A binder for this site on the cyclophilin-like domain-containing protein from Bacteroidota has to satisfy a chemically mixed surface. Tyrosine rings and a leucine lie among acidic side chains and a loop rich in serine and threonine, so nonpolar surface must be covered without leaving polar groups short of partners. The starting design is a 93-residue minibinder with three helices. All structures and effects on binding described here are a model's estimates, not measurements.

Target sequence: MKYLITTIVMLVSLSLSMSSCGKDNEQKITSESTDNDGQTDNPTGSKMKVTIGTAVFTATFNSNAAATAFKARLPVTLNMTELNGNEKYFDLPVALPANASNPGTIHTGDLLLYGSNTLVLFYKTFSTSYSYTRIARVDNPAGLVAALGSGNATVKFELQ

Starting binder sequence: DDDEEEIREEFRELIETLQRIRREMEEAREAGDEKARKGARRKFRYQLRKFQQFIQIHAGSGVISAEYMIALYEHFQRAYDDDEALAAREAAQ

Predicted complex (target, then binder):
């Protein structure tokens, strides 16, 4: 029994490694010409502006390597894919330096990284068994669900 | 207890999501909508990674049979692989 369970778990892990081939990249990254504010010296409590259509939100970055690396890539506009009625995600073309842990509870407005390259914006609060790297959190998520809508969403992230 | 029920609920949501995306993938293939099919395949692969992690976390808990979870994972992995083979055949006709 123990050997069978251990062997099966290892086989499942190996199968997933092989399934990482094939890039179906239907998601688009749109680079926008904006003022270069990456040189602004505002390190502590750095804020991110999150724009979805006409709605604008402020988010606060976490203090970690992944958040710093994502911050350095702003501004970006991402066509994020709807999943599960609780998240929009985007597979980043360049990985971030992940340091994943289980957050216990995901909160509406959490911007998290799954694995090393899947950026996830959550719009419900719920318990999770999964591990994520924290990137940022929307400060006041009132109106976020309505702005994101029921389908895919275009989300602009820029340093504030 | 409450912890066991949370594990079962998360499992149920995983499986329901995989089943829904599988249908989306199949419908897109049958409609010849390659963009929609590839989009569904990316969602399916993402959920399979979560299911793999779920098994790694909970296989020893006894709340859900590890053997049952692994067999179900292999079933969904096979559906993912079969979709690519079926799409290739349909494109060749």
């Amino acid at each position: 029994m123990k050997y069978l369970i251990t062997t099966i778990v290892m086989l499942v892990s190996l199968s997933l490694s092989m399934s990482s081939c094939g890039k179906d990249n239907e998601q688009k990254i749109t680079s926008e010409s904006t003022d270069n504010d990456g040189q602004t010296d505002n390190p502590t409590g750095s804020k991110m502006k999150v724009t979805i259509g006409t709605a604008v939100f402020t988010a606060t970055f976490n203090s970690n390597a992944a958040a710093t690396a994502f911050k350095a890539r702003l501004p970006v506009t991402l066509n994020m894919t709807e999943l599960n009625g609780n998240e929009k995600y985007f597979d980043l073309p360049v990985a971030l330096p992940a340091n994943a842990s289980n957050p216990g509870t995901i909160h509406t407005g959490d911007l998290l990284l799954y694995g090393s390259n899947t950026l996830v914006l959550f719009y419900k609060t719920f318990s999770t068994s999964y591990s994520y790297t924290r990137i940022a959190r929307v400060d006041n998520p009132a109106g976020l669900v309505a702005a994101l809508g029921s389908g895919n969403a275009t989300v602009k992230f820029e340093l504030q | 207890d409450d912890d066991e029920e949370e594990i079962r609920e998360e499992f149920r949501e995983l499986i329901e999501t995989l089943q829904r995306i599988r249908r989306e993938m199949e419908e897109a293939r049958e409609a010849g909508d390659e963009k929609a099919r590839k989009g569904a395949r990316r969602k399916f692969r993402y959920q399979l990674r979560k299911f793999q992690q779920f098994i790694q976390i909970h296989a020893g808990s006894g709340v859900i049979s590890a053997e049952y979870m692994i067999a179900l994972y292999e079933h969904f992995q096979r559906a993912y692989d079969d979709d690519e083979a079926l799409a290739a055949r349909e494109a060749a006709q």

Each mutant is built on the working design, the best-ranked sequence up to that point, and is compared with it. Substitutions always refer to the binder.

## Mutant 1: R20K/I21L

Both positions lie in helix 1, where R20 hydrogen-bonds to target N84 and I21 grazes target L83. R20K/I21L is predicted to weaken binding to the target, and the working design is unchanged.

The mutant cannot be placed on the target with confidence. Lysine may not reproduce the hydrogen-bonding geometry of arginine, or the differently branched leucine may disturb the helix's packing.

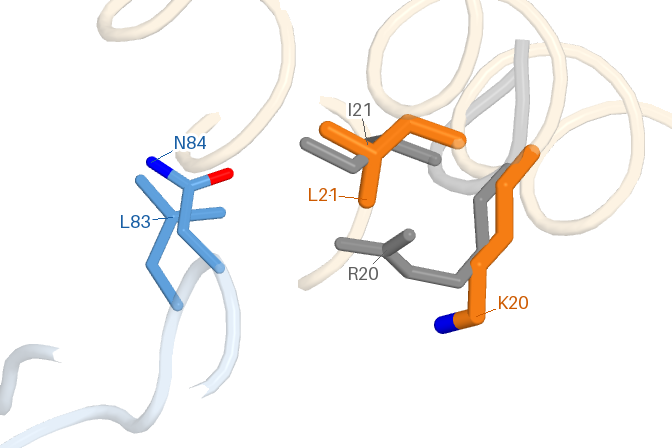
R20K/I21L near target L83 and N84, with old side chains in gray, new ones in orange and target residues in blue. Dashes in these pictures mark polar contacts in a single prediction; only those that persist from model to model count as bonds in the text.

## Mutant 2: R41K/Q53V

In helix 2, R41 brushes target D24, while Q53 hydrogen-bonds to target Y114 and rests against Y130. With the binder modified by R41K/Q53V, its predicted affinity falls sharply, and the pair is dropped.

No reliable complex emerges. Q53V is the likelier cause, since valine is short, lacks a polar group for the Y114 hydroxyl and is less suited to a helix.

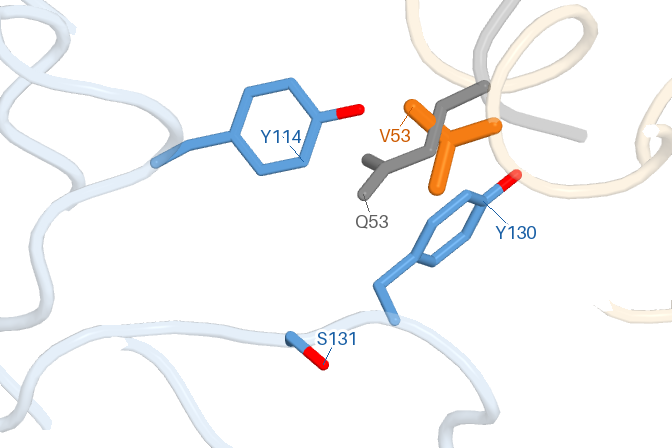
Q53V with target Y114, Y130 and S131.

## Mutant 3: K38N/K50L

K38, in helix 2, makes marginal contact with target D24 and E26. Further along, K50 forms a salt bridge with target E87 and lies against Y114 and Y130. Introduced into this binder, K38N/K50L is a major setback for predicted binding and is not kept.

The binding mode becomes uncertain. Lysine offers a long methylene chain to the tyrosine rings and a charged tip to the acidic surroundings, and leucine may be unable to fill both roles. K38N also removes a positive charge near acidic residues and could contribute.

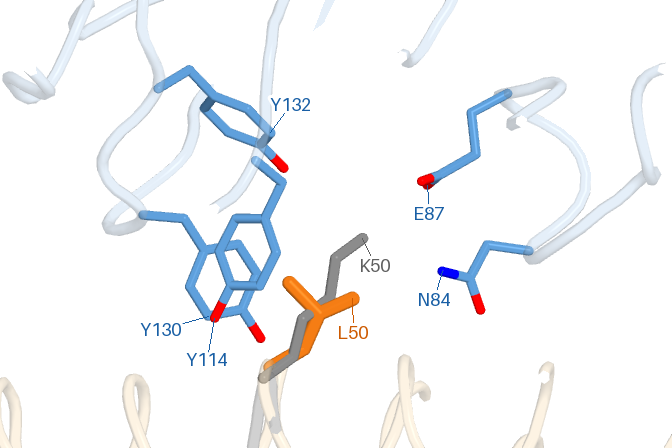
K50L among target N84, E87, Y114, Y130 and Y132.

## Mutant 4: E10Q/K43F

E10, in helix 1, hydrogen-bonds to the side chain and backbone of target S129 and lies against that residue and Y130. K43, in helix 2, stretches across target T81, L83 and Y89. E10Q/K43F is expected to weaken binding greatly, so the working design stands.

The model finds no dependable placement. Glutamine is a weaker hydrogen-bond acceptor than glutamate, and a rigid phenyl ring may not fit where a flexible lysine does. Either could account for the loss.

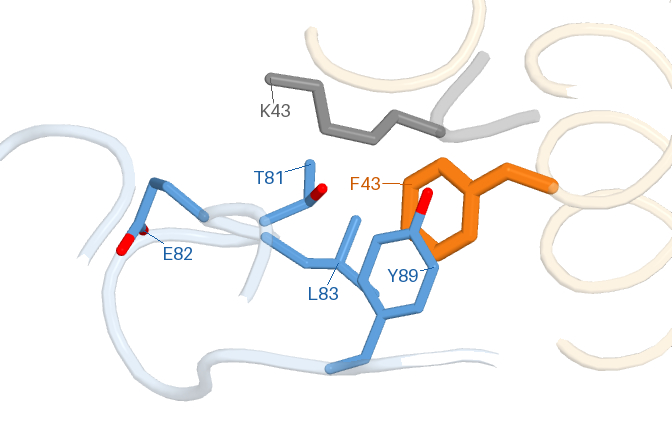
K43F with target T81, E82, L83 and Y89.

## Mutant 5: K35Q/Y46N

Both residues belong to helix 2. K35 touches target E26, whereas Y46 nestles among target L83, E87, Y89, Y114 and T118 and hydrogen-bonds to E87. Through K35Q/Y46N, the binder's computed affinity drops steeply, and neither substitution is retained.

The complex is too uncertain for new contacts to be assigned. Asparagine can form hydrogen bonds but lacks the ring's bulk and reach, so an unfilled space at position 46 is the most plausible explanation.

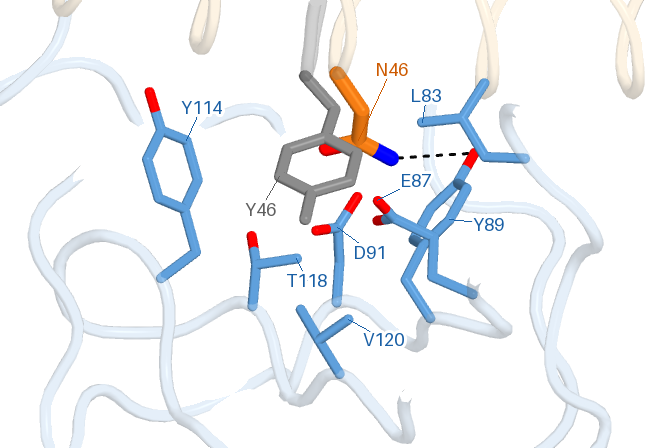
Y46N amid target L83, E87, Y89, D91, Y114, T118 and V120.

## Mutant 6: E10F/Q53W/Y73M

This mutant alters E10, which holds target S129, and Q53, which meets target Y114 and Y130. It also replaces Y73 of helix 3, which lies against target V12 and L16. In this binder, E10F/Q53W/Y73M is a severe setback for modelled binding and is discarded.

No arrangement of the two chains is convincing. Phenylalanine cannot take over the hydrogen bonds to S129, and tryptophan may be too bulky between the tyrosines. The part played by Y73M is unknown.

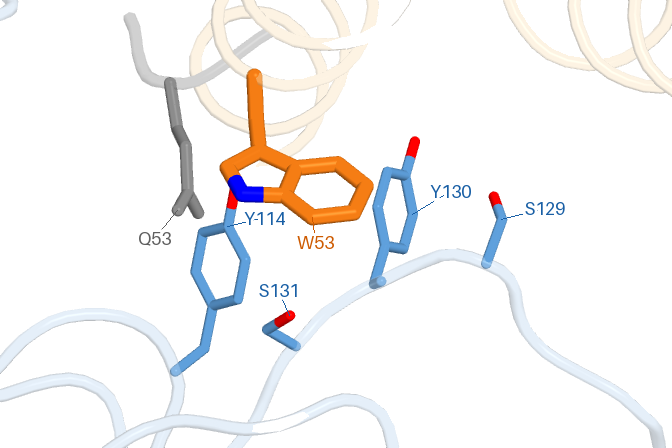
Q53W beside target Y114, S129, Y130 and S131.

## Mutant 7: I15L/Y68R

Neither I15 in helix 1 nor Y68 in helix 3 makes lasting contact with the target. I15L/Y68R is predicted to strengthen binding, and this mutant becomes the working design.

The new residues also stay clear of the target. Elsewhere, binder I70 gains contact with target L4, R42 leaves target N25, and Q52 loses its backbone hydrogen bond to target V12 and its contact with L16. These changes do not explain the gain. An effect on the binder's own fold is possible, as leucine and arginine both favor helices.

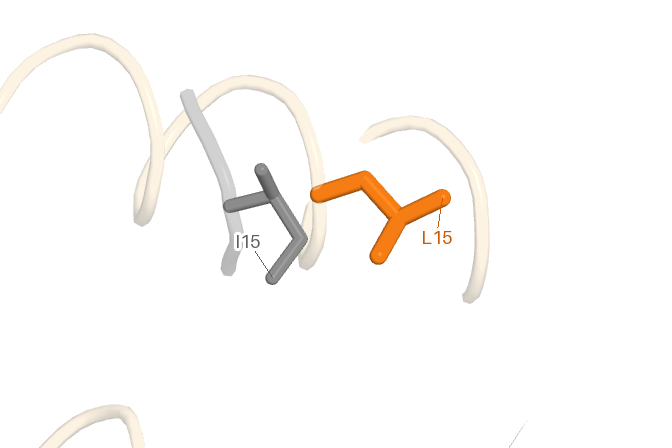
I15L, with no target residue close enough to be drawn.

## Mutant 8: R42K/Q53E

In the working design, R42 of helix 2 only skims target Y89, and Q53 still hydrogen-bonds to target Y114 and contacts Y130. With R42K/Q53E, the binder's predicted affinity rises, and both substitutions are carried forward.

K42 remains at the fringe of Y89. E53 preserves the glutamine's interactions and adds a hydrogen bond to the backbone of target S131. Glutamate has nearly the same shape and is a stronger acceptor, which may explain why it fares better than valine or tryptophan, although its effect is not separated from that of R42K.

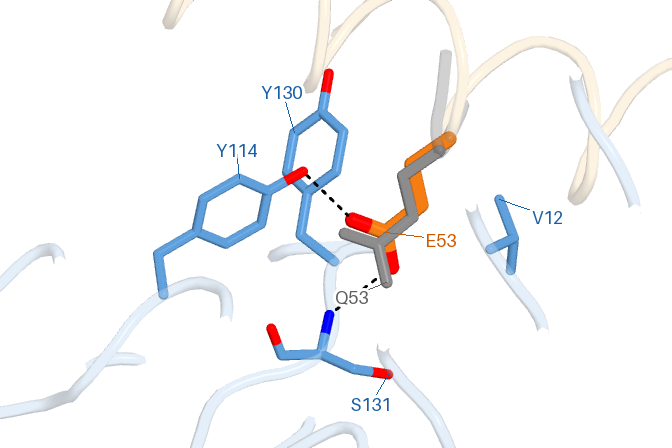
Q53E with target V12, Y114, Y130 and S131.

## Mutant 9: D3E/R22V/Q77R

D3 and R22 in helix 1 and Q77 in helix 3 have no persistent partners on the target. Introduced together, D3E/R22V/Q77R is an improvement for computed binding and enters the working design.

The binder settles into a different position, yet none of the new side chains engages the target consistently. The contacts offer no explanation, and no single substitution can be credited.

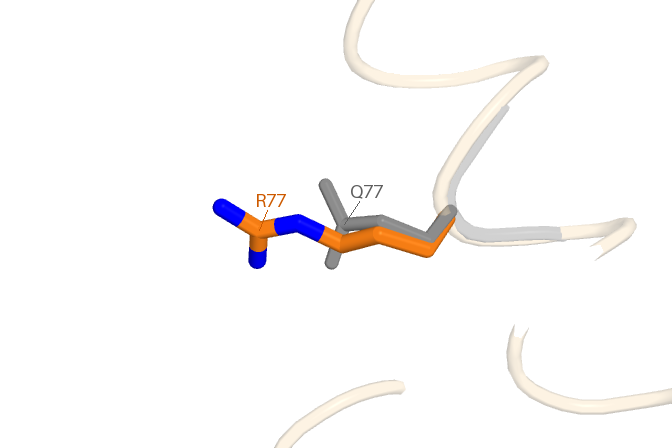
Q77R, with the old binder laid onto the new pose and no target residue near enough to show.

## Mutant 10: R49G/D82K

R49, in helix 2, now leans on target Y114, while D82, in helix 3, is away from the interface. R49G/D82K is expected to weaken binding and is set aside.

The binder moves, G49 retains only a faint contact with Y114, and binder Y46 no longer presses against target E87. Glycine removes the side chain and makes a helix more flexible, so it may loosen the segment that presents Y46.

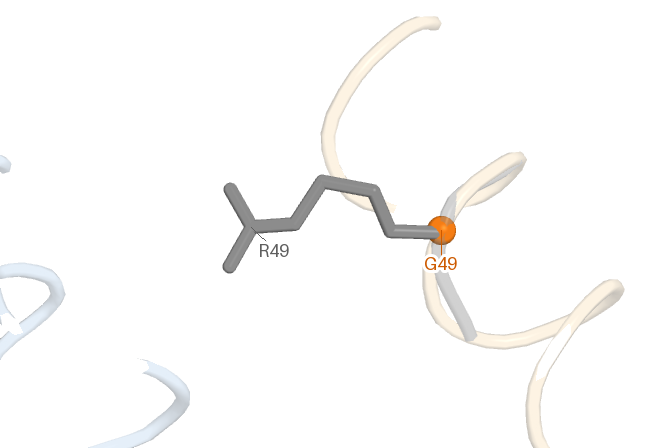
R49G, with the old binder superposed on the new pose and no target residue within drawing range.

## Mutant 11: F54W/L72H

F54, in helix 2, sits against target Y130, and L72, in helix 3, has no regular target contact. When the binder carries F54W/L72H, its modelled affinity falls markedly, and the pair is rejected.

W54 still meets Y130 and H72 remains off the interface. However, the binder is displaced, and E10 loses its hydrogen bond to the backbone of target S129 along with its packing against S129 and Y130. The larger indole may push this loop away from helix 1, or histidine may unsettle the helical bundle.

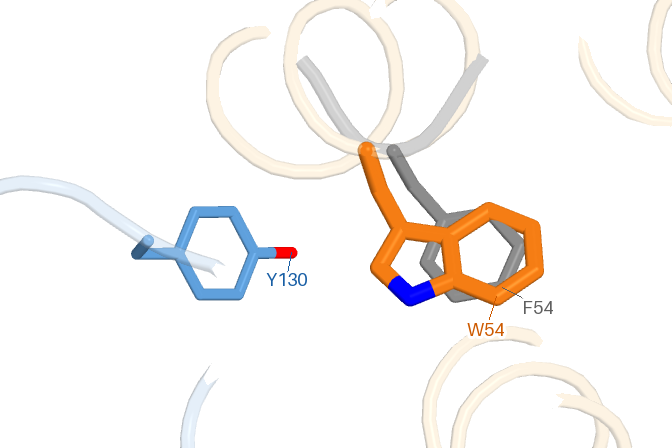
F54W next to target Y130, with the old binder laid onto the new pose.

## Mutant 12: R8Y/E53F

R8, in helix 1, does not engage the target. E53 hydrogen-bonds to target Y114 and the S131 backbone and contacts Y130. Introduced into the working design, R8Y/E53F is a large setback for predicted binding and is not adopted.

The model cannot settle on a complex, and phenylalanine could make neither hydrogen bond. Together with the valine and tryptophan mutants, this suggests that position 53 needs a slender polar side chain despite its aromatic neighbors.

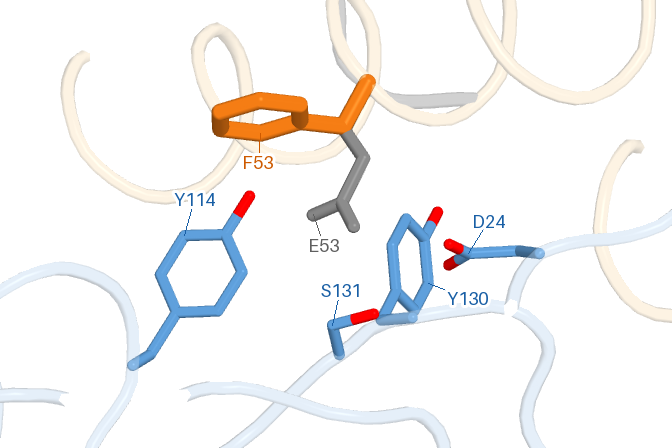
E53F with target D24, Y114, Y130 and S131, the mutant laid onto the earlier design's pose.

## Mutant 13: R20N/Y46I

R20 by now only grazes target N84. Y46 retains its contacts with target L83, E87, Y89, Y114 and T118, including the hydrogen bond to E87. R20N/Y46I is predicted to weaken binding substantially, leaving the working design as it is.

N20 loses touch with the target, and I46 reaches only Y89 and Y114. The binder repositions, and its Q52 and Y73 pick up contact with target V12, evidently without making up the loss. Since polar asparagine and nonpolar isoleucine both fare poorly at position 46, the site probably calls for tyrosine's combination of ring and hydroxyl.

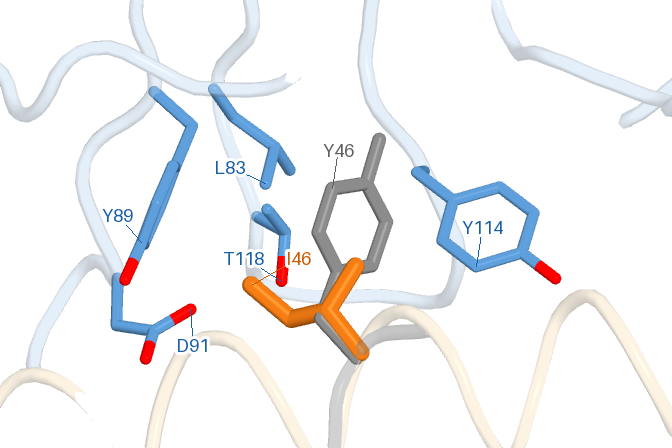
Y46I with target L83, Y89, D91, Y114 and T118, the old binder laid onto the new pose.

## Mutant 14: E6F/A59K

E6, in helix 1, makes glancing contact with target S127, and A59, in helix 2, has no consistent partner. Through E6F/A59K, the binder's expected affinity increases, and the mutant becomes the working design.

The binder adjusts its position, F6 lies across target S127 and T128, and K59 just reaches target S15. The ring probably helps by covering more of the loop at a position with no hydrogen bond to sacrifice, though A59K may share in the gain.

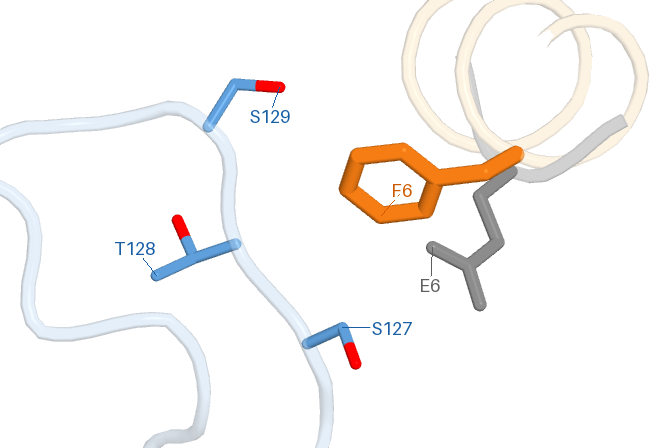
E6F beside target S127, T128 and S129, with the old binder laid onto the new pose.

## Mutant 15: E10Y/K50V

E10 still hydrogen-bonds to target S129 and contacts Y130. K50 lies against target Y114 and Y130, now without its earlier salt bridge. In this binder, E10Y/K50V is a heavy setback for computed binding and is not retained.

The complex can no longer be modelled reliably. Like glutamine and phenylalanine, tyrosine lacks the carboxylate that appears to hold S129. Valine, like leucine, is shorter than lysine and uncharged, and may fail to span the two tyrosines. Either substitution could be responsible.

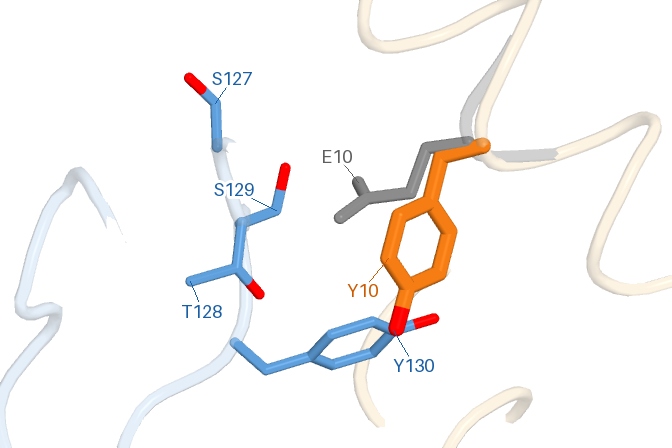
E10Y with target S127, T128, S129 and Y130, the mutant laid onto the earlier design's pose.

## The final design and what the target favors

The best design overall is mutant 14, which carries D3E/E6F/I15L/R22V/R42K/Q53E/A59K/Y68R/Q77R. Its interface is modelled with confidence, and its predicted binding is far better than that of the starting design.

Final binder sequence: DDEEEFIREEFRELLETLQRIVREMEEAREAGDEKARKGARKKFRYQLRKFQEFIQIHKGSGVISAERMIALYEHFRRAYDDDEALAAREAAQ

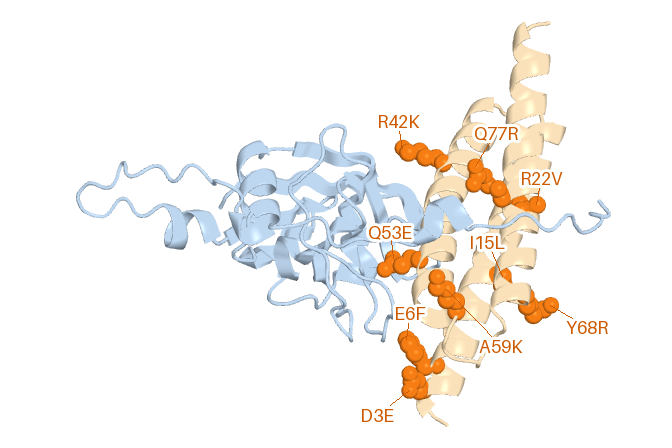
The whole final complex, with the target in pale blue, the binder in pale orange and side chains that differ from the start as orange spheres.

No substitution was tested alone, so preferences at single positions remain inferences. The predictions favor an interface centered on helix 2, with tyrosine at binder position 46 filling the patch formed by target L83, E87, Y89, Y114 and T118. Long, flexible side chains surround it: binder K43 and Q47 cover target L83, R49 hydrogen-bonds to target T118, and K50 spans target Y114 and Y130. At position 53, they favor a slender acceptor, with glutamate reaching both target Y114 and the S131 backbone.

Along the target's S127 to S131 loop, the predictions favor a carboxylate at binder position 10, supported by binder H58 and I57 at target S129. Phenylalanine suits position 54, against target Y130, and position 6, against target S127 and T128. At the periphery, binder T17 and Q56 hydrogen-bond to target N84 and S15, respectively, and binder Y73 contacts target L11.

The predictions disfavor replacing the polar residues at positions 10, 43, 50 and 53 with hydrophobic ones, neutralizing E10, shrinking Y46, enlarging F54 or placing glycine at position 49. They leave more room for change at the rim and away from the interface, provided that the central hydrogen bonds and packing are preserved.